Researcher: The target is beta-methylmalyl-CoA dehydratase (mch) from Chloroflexus aurantiacus.

Target sequence: SAKTNPGNFFEDFRLGQTIVHATPRTITEGDVALYTSLYGSRFALTSSTPFAQSLGLERAPIDSLLVFHIVFGKTVPDISLNAIANLGYAGGRFGAVVYPGDTLSTTSKVIGLRQNKDGKTGVVYVHSVGVNQWDEVVLEYIRWVMVRKRDPNAPAPETVVPDLPDSVPVTDLTVPYTVSAANYNLAHAGSNYLWDDYEVGEKIDHVDGVTIEEAEHMQATRLYQNTARVHFNLHVEREGRFGRRIVYGGHIISLARSLSFNGLANALSIAAINSGRHTNPSFAGDTIYAWSEILAKMAIPGRTDIGALRVRTVATKDRPCHDFPYRDAEGNYDPAVVLDFDYTVLMPRRG

Starting nanobody: EVQLVESGGGVVQPGGSLRLSCAASGFMFSNFSLYWYRQAAGIERELIALINSMGWTRYVDSVKGRFTISRDNSENTMYLQMNSLRAEDTGLYYCAKSFDWHNQDMFDIWGQGTLVTVSS

Predicted starting complex, target first:
């Protein structure tokens, strides 16, 4: 029917195209409760209004990753409904703080196109911007996705692969000037280890594991209004690449972030997503473990109370992380690795 | 490195049987759907059977009831039991897996093939 949306195929995208994604979304306290129940997030900033207020915020803000998943989800019907794989992220900068009651909407721009050698798929690079009801940017990021062609014989577009940033510079991070760590409550935060106590190159095993349940990963993905077909339709997917519904990669990111509390409890909020790779698929029944490495410590100009850490968090399936699984000597990921995530967190400093 | 190695091909009379094997290495075998393809001279490669990671199977009509695909995840090996062979089953048989998750070029990964000849 002309009234149903089949989603876009690779040849439907045009370089420079702007897409205003439908269905703006008001985030509710119920959404926060569901997000918490899925991951058990223990970070005090997003869990405790009195804690957030002691830092100068109005109340407990929405978790950066919930913001990310909702902004991402808005793009799916237009960009990735017919996607085979989400390949990567770059340049993810968080902006204005988001609270329950705020309404988010997303616009994307096609900044690159590349047909793959098989002639059956192509890669679409998009820059997406999420804004609140006041048109303040809450998140911008680049992602690139592999999308099916409708017609294998369709002519390839001119290849454009954009330059991708390595990281979000510390000068571009958003740290609201009203936020202060002067009266920071270590006991409520759950750790005595602050920005000053971590060293570049330090590796931290987060120890605990969480098993993914089928209904829960689907519920999480629907919470974000991410309708990518590969997560839901077993009738189709039983004949697909894996024969199973695959877990949304963002679900793994949120699981790994929650696990990272044990070792990084004072990493209060994610200020940037520098890059991310979903290195192997995940499925219901997999047990996720994680470890982190401190990649850089960055002073925030004009602040002595809060610093930034650039962190790599690696998630594995069915493999505890006491030996820090990663890449072999040839640079290939260990088969157990499912996530390689490079992000920047804000953390109190000793004053 | 991903490797798929077929074996078990040979010459057989019509009505006979063969069992093909596909030994796999270099990837998490249990995650992936696996495929048998065949290629007769002058014809495009055709999918004949698949088995997914949960053990569910599907066959093209021309082999249904005669061929059985199976897998042994503990041995990283897939099999094709071919019974009631016919002359039109002659060809080069390939095992395949779906492409890697992060491969920029979205190819199925193929073995070298094993030849099956059904001679009357």
């Amino acid at each position: 029917s002309a009234k149903t949306n089949p989603g876009n195929f690779f040849e439907d995208f045009r370089l420079g195209q702007t897409i205003v994604h439908a269905t703006p979304r008001t985030i509710t306290e119920g959404d926060v409760a569901l997000y918490t129940s899925l991951y058990g997030s223990r970070f005090a900033l997003t869990s405790s209004t009195p804690f957030a207020q002691s830092l100068g915020l109005e109340r407990a803000p929405i978790d950066s990753l919930l913001v990310f998943h909702i902004v991402f989800g808005k793009t799916v019907p237009d960009i990735s409904l017919n996607a085979i794989a989400n390949l990567g992220y770059a340049g993810g900068r968080f902006g204005a703080v988001v609270y329950p009651g705020d309404t988010l909407s997303t616009t994307s721009k096609v900044i690159g196109l590349r047909q793959n050698k098989d002639g059956k798929t192509g890669v679409v690079y998009v820059h997406s911007v999420g804004v609140n009801q006041w048109d303040e940017v809450v998140l911008e990021y680049i992602r690139w996705v592999m999308v099916r062609k409708r017609d294998p014989n369709a002519p390839a577009p001119e290849t454009v692969v954009p330059d991708l940033p390595d990281s979000v510079p510390v000068t571009d991070l958003t740290v609201p000037y009203t936020v202060s760590a002067a009266n920071y409550n270590l006991a409520h935060a759950g750790s005595n280890y602050l920005w000053d106590d971590y060293e570049v190159g330090e590796k931290i095993d987060h120890v605990d594991g969480v098993t993914i349940e089928e209904a829960e990963h689907m519920q999480a993905t629907r919470l974000y209004q991410n309708t990518a077909r590969v997560h839901f339709n077993l009738h189709v997917e039983r004949e697909g690449r894996f024969g199973r519904r695959i877990v949304y990669g963002g679900h793994i990111i949120s699981l790994a972030r929650s696990l990272s509390f044990n070792g990084l409890a004072n990493a209060l909020s994610i200020a940037a997503i520098n890059s991310g790779r979903h290195t192997n698929p995940s499925f219901a029944g997999d047990t996720i473990y994680a470890w982190s490495e401190i990649l850089a410590k960055m002073a925030i100009p004009g602040r002595t109370d809060i610093g930034a850490l650039r962190v790599r968090t690696v998630a594995t399936k069915d493999r505890p992380c006491h030996d820090f699984p990663y890449r072999d000597a040839e640079g290939n990921y260990d088969p157990a690795v499912v996530l390689d995530f490079d992000y920047t967190v804000l953390m109190p400093r000793r004053g | 490195e991903v490797q798929l190695v077929e074996s078990g091909g040979g010459v057989v009379q019509p009505g006979g049987s063969l069992r093909l094997s596909c030994a796999a290495s270099g990837f998490m075998f249990s995650n992936f759907s696996l495929y048998w393809y065949r290629q007769a001279a002058g014809i495009e490669r055709e999918l004949i059977a698949l088995i997914n990671s949960m053990g569910w199977t599907r066959y093209v009509d021309s082999v249904k009831g005669r061929f059985t695909i199976s897998r042994d995840n503990s041995e990283n090996t897939m099999y094709l039991q071919m019974n009631s062979l016919r002359a039109e089953d002659t060809g080069l048989y390939y095992c395949a897996k779906s492409f890697d998750w992060h491969n920029q070029d979205m190819f199925d990964i193929w073995g070298q093939g094993t030849l099956v000849t059904v001679s009357s």

Modeller: All structures and outcomes here are computed, with each effect judged from a predicted interface rather than measured.

Researcher: The first step is Y35V+M54Q in the binder. Y35 in CDR1 only grazes target E239, G240 and R241, while M54 in CDR2 rests against target R244. What happens?

Modeller: The pair probably underperforms in silico, so the start remains our reference, the best design so far. Q54 lies against target G243 and R244, but V35 makes no lasting contact, and binder N52, F99 and H102 each lose an interaction. Either edit could be responsible.

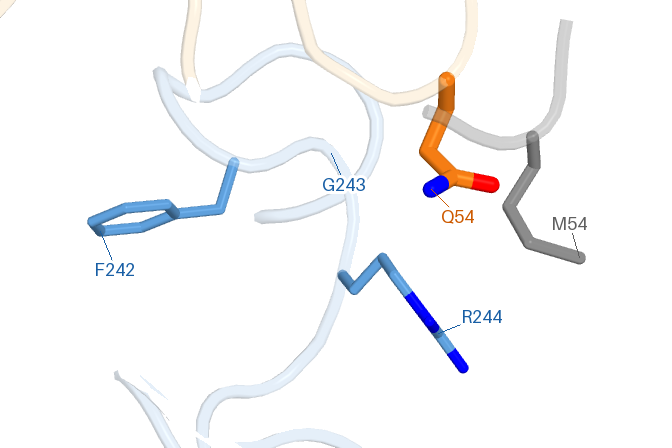
M54Q beside target F242, G243 and R244, with the old side chain gray, the new one orange and target residues blue. Throughout, dashed lines are the polar contacts of just the one model drawn; only those that persist from model to model count as bonds in the text.

Researcher: What about M54D+R58D? M54 touches target R244, and R58, also in CDR2, forms a salt bridge with target E239.

Modeller: This is predicted to destabilize the complex severely and is dropped. No reliable binding arrangement emerges. Placing an acid opposite target E239 plausibly turns attraction into repulsion, though the two edits cannot be separated.

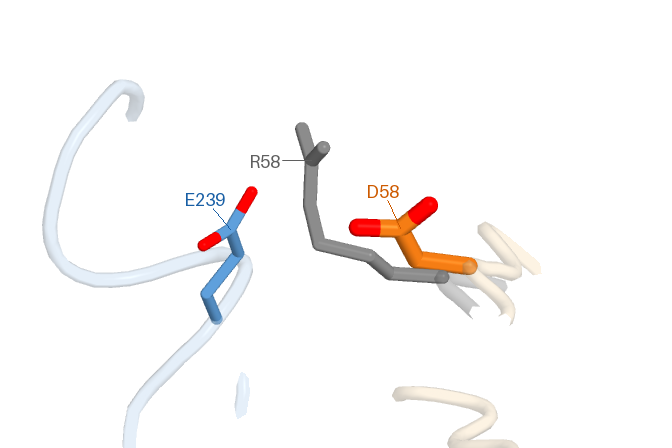
R58D shown with target E239.

Researcher: In CDR3, W101 lies against target R241, F242, I246 and H278 through P281, while H102 hydrogen-bonds to the target backbone at H278 and T279. How does W101S+H102Y fare?

Modeller: It comes out about level, and the reference stays. Y102 takes over much of the tryptophan's surface, including target F242 and H278 through P281, while S101 touches target M146 and hydrogen-bonds to R241. One aromatic ring may be compensating for the other.

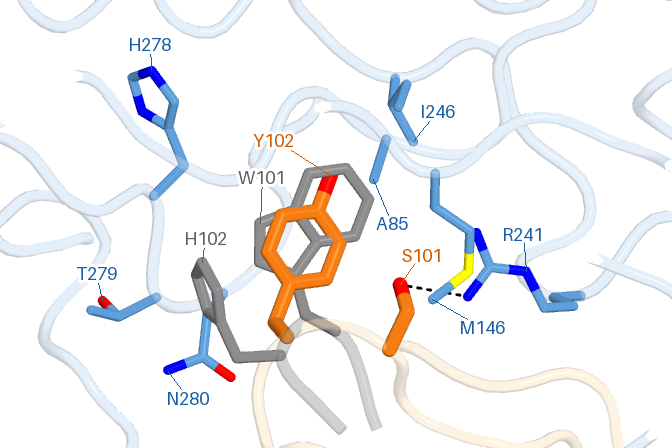
W101S+H102Y among target A85, M146, R241, I246, H278, T279 and N280.

Researcher: Next is N31E+M54E. N31 in CDR1 touches target F283 and hydrogen-bonds to K317, and M54 sits against target R244.

Modeller: The pair slightly outperforms the reference in silico and replaces it. Both glutamates keep the packing and form salt bridges, E31 with target K317 and E54 with target R244. Charge complementarity is the likely benefit, but neither edit can be credited alone.

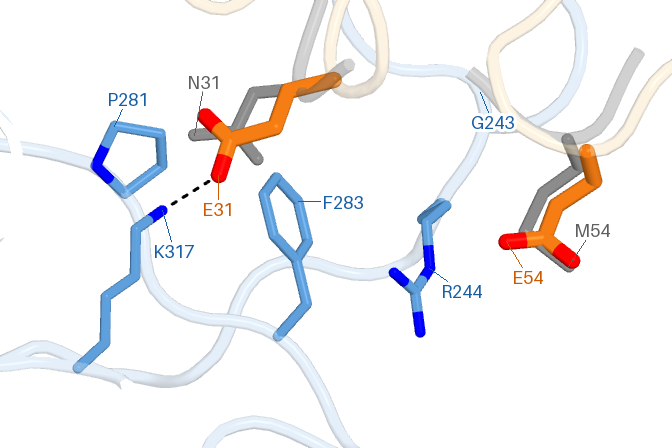
N31E+M54E with target G243, R244, P281, F283 and K317.

Researcher: F32 in CDR1 leans on target F242. What does F32S do?

Modeller: It is computed to be highly unfavorable, so F32 stays. The binder can no longer be placed with confidence. Serine is probably too short to cover the hydrophobic ring of target F242.

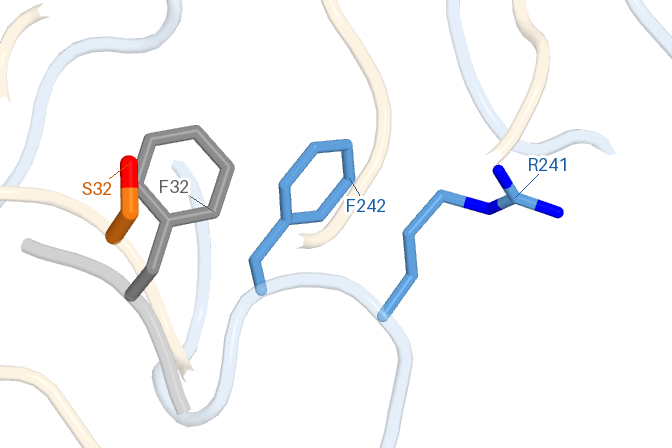
F32S shown with target R241 and F242.

Researcher: And E54Y, where the glutamate pairs with target R244?

Modeller: That underperforms by a wide margin in silico, and E54 is retained. There is no dependable structure to inspect, but tyrosine gives up the negative charge, and its bulky ring may fit poorly beside the arginine.

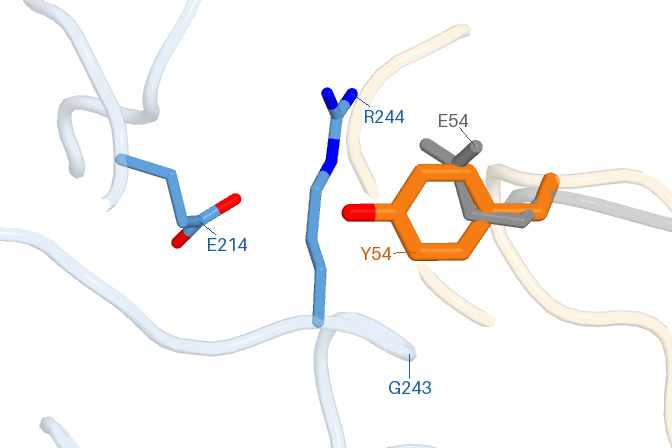
E54Y shown with target E214, G243 and R244.

Researcher: Q104 in CDR3 hydrogen-bonds to target R114. How about Q104V?

Modeller: The prediction is essentially unchanged, as is the reference. V104 packs against target R114 and bonds through its backbone to R114 and N116. Binder D105 gains a salt bridge to target R114, while binder R58 and F107 lose some packing, so the changes may cancel.

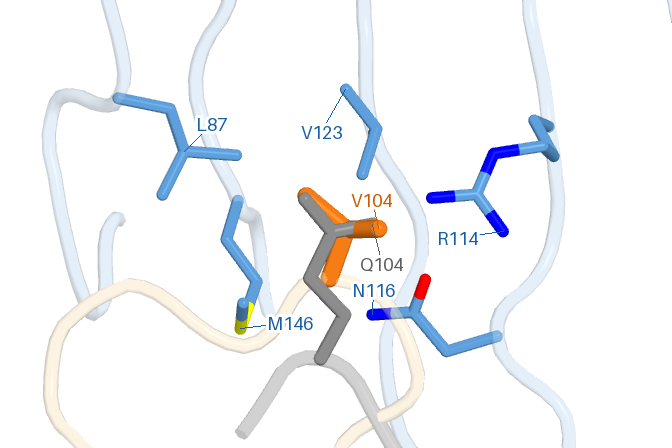
Q104V among target L87, R114, N116, V123 and M146.

Researcher: Back at binder F32, which contacts target F242, what comes of F32E?

Modeller: It is computed to be roughly neutral and is not carried forward. E32 still reaches target F242 and adds packing and a salt bridge with R241, amid gains and losses elsewhere. Its greater reach than serine, together with its charge, may make up for the missing ring.

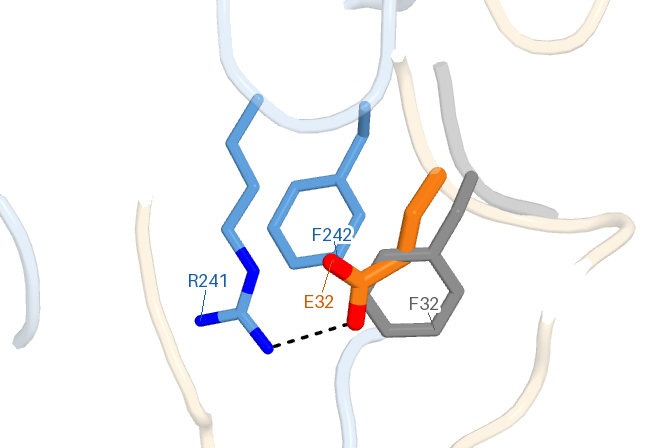
F32E beside target R241 and F242.

Researcher: W56 in CDR2 lies across target R238 and E239. What is the effect of W56A?

Modeller: The edit is predicted to destabilize the complex greatly, so the reference keeps W56. The model finds no convincing placement for the binder. A methyl group presumably cannot replace the broad indole surface covering those helical residues.

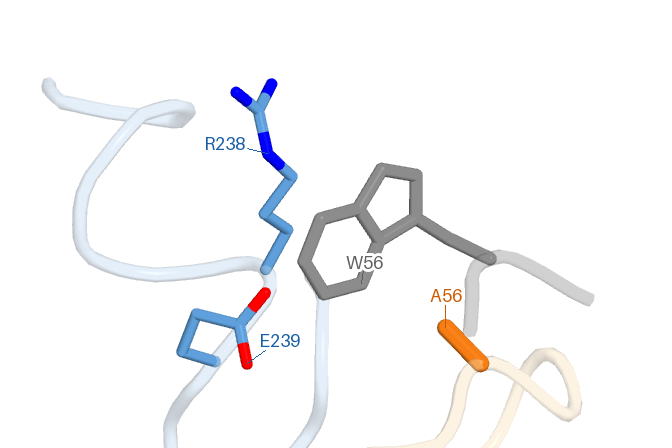
W56A shown with target R238 and E239.

Researcher: And F32Y, again changing the ring that rests on target F242?

Modeller: It far outperforms the reference in silico and takes its place. Y32 contacts both target R241 and F242, and binder D105 and M106 gain contacts with target D118. Keeping the ring while adding a polar tip may suit this aromatic and charged patch, though these modest changes do not fully explain so large a gain.

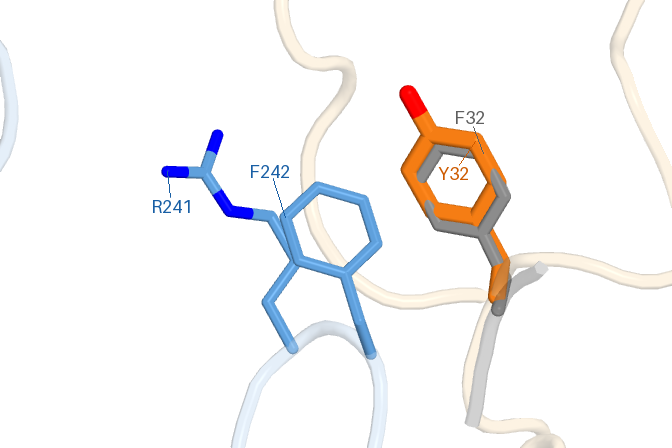
F32Y beside target R241 and F242.

Researcher: S98 in CDR3 touches target R241 and hydrogen-bonds to its backbone. What follows from S98A?

Modeller: It is computed to be unfavorable and is set aside. A98 still touches target R241, without the hydrogen bond. Binder S33 also loses a bond to that arginine, Y32 no longer packs against it, and M28 leaves target P335. The cost may come from this wider loosening.

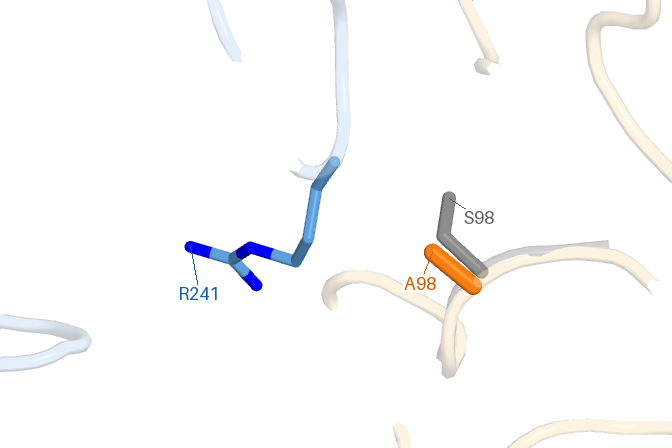
S98A next to target R241.

Researcher: What about S98P, replacing the same serine with its packing and hydrogen bond at target R241?

Modeller: Proline is predicted to stabilize the complex slightly, giving a new reference. P98 touches target R241, and binder F99 gains a backbone hydrogen bond to it, although Y32 loses its contact there. Proline lacks the hydroxyl just as alanine does, so its advantage may lie in holding the loop in a suitable shape.

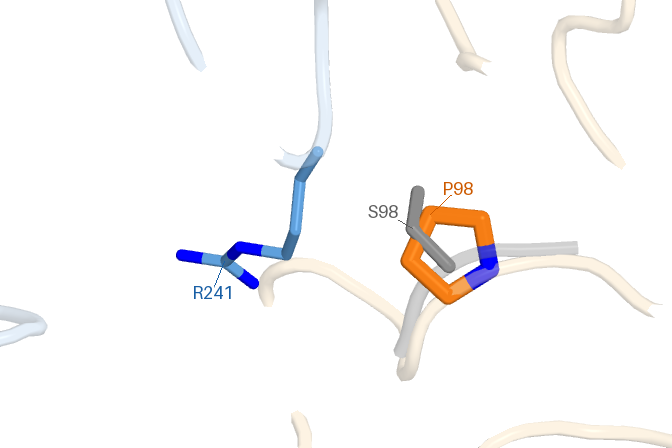
S98P next to target R241.

Researcher: Binder Q104 now touches target L87, hydrogen-bonds to R114 and makes a backbone bond to N116. How does Q104M compare?

Modeller: The two are about even in silico, so Q104 stays. M104 trades those polar bonds for packing against target A85, L87 and M146. This mixed surface seems to accept either kind of side chain.

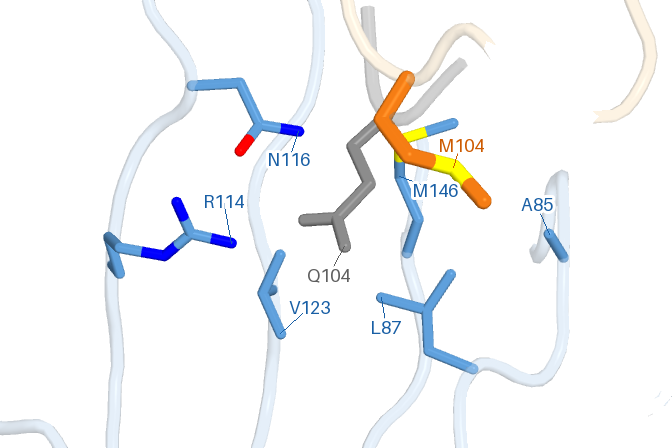
Q104M among target A85, L87, R114, N116, V123 and M146.

Researcher: And S30D+D100Q? S30 in CDR1 has no persistent target contact, and D100 in CDR3 bonds through its backbone to target R241.

Modeller: The pair underperforms in silico, leaving the reference in place. D30 finds no steady partner, and Q100 only brushes target R241. Despite some new contacts elsewhere, binder H102 loses its hold on target T279, and Q104 its bond to target N116. A shift in CDR3 could be the cause, but neither edit is isolated.

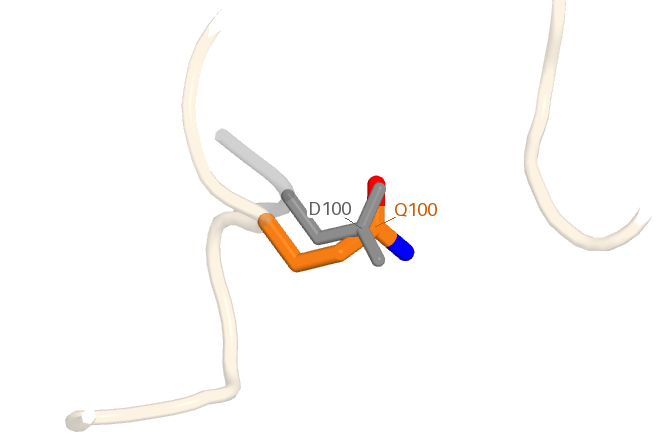
D100Q, with no target residue near enough to be drawn.

Researcher: Which design ranks highest overall?

Modeller: The one carrying N31E+F32Y+M54E+S98P. It far outperforms the start in silico, and its interface is predicted with confidence.

Final sequence: EVQLVESGGGVVQPGGSLRLSCAASGFMFSEYSLYWYRQAAGIERELIALINSEGWTRYVDSVKGRFTISRDNSENTMYLQMNSLRAEDTGLYYCAKPFDWHNQDMFDIWGQGTLVTVSS

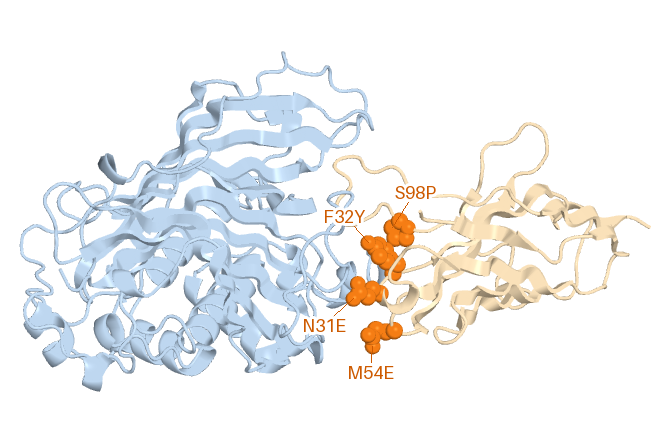
The whole final complex, with the target pale blue, the binder pale orange and side chains that differ from the start as orange spheres.

Researcher: What does this target want from a binder?

Modeller: The predictions favor gripping target R238 through R244 with all three CDRs. Binder position 32 needs enough reach to cover target F242, with tyrosine the best of those tried. Position 56 favors a broad ring against target R238 and E239, and proline has a slight edge at 98, beside target R241.

They also favor complementary charges: binder E31 and E54 facing target K317 and R244, and probably binder R58 facing target E239. In CDR3, an aromatic residue at 101 or 102 can cover target H278 through P281, while position 104 tolerates polar or hydrophobic side chains.

The binder choices to avoid are serine at 32, alanine at 56 or 98, tyrosine at 54, and aspartates at 54 and 58 together. S30D+D100Q is also disfavored, as Y35V+M54Q probably is.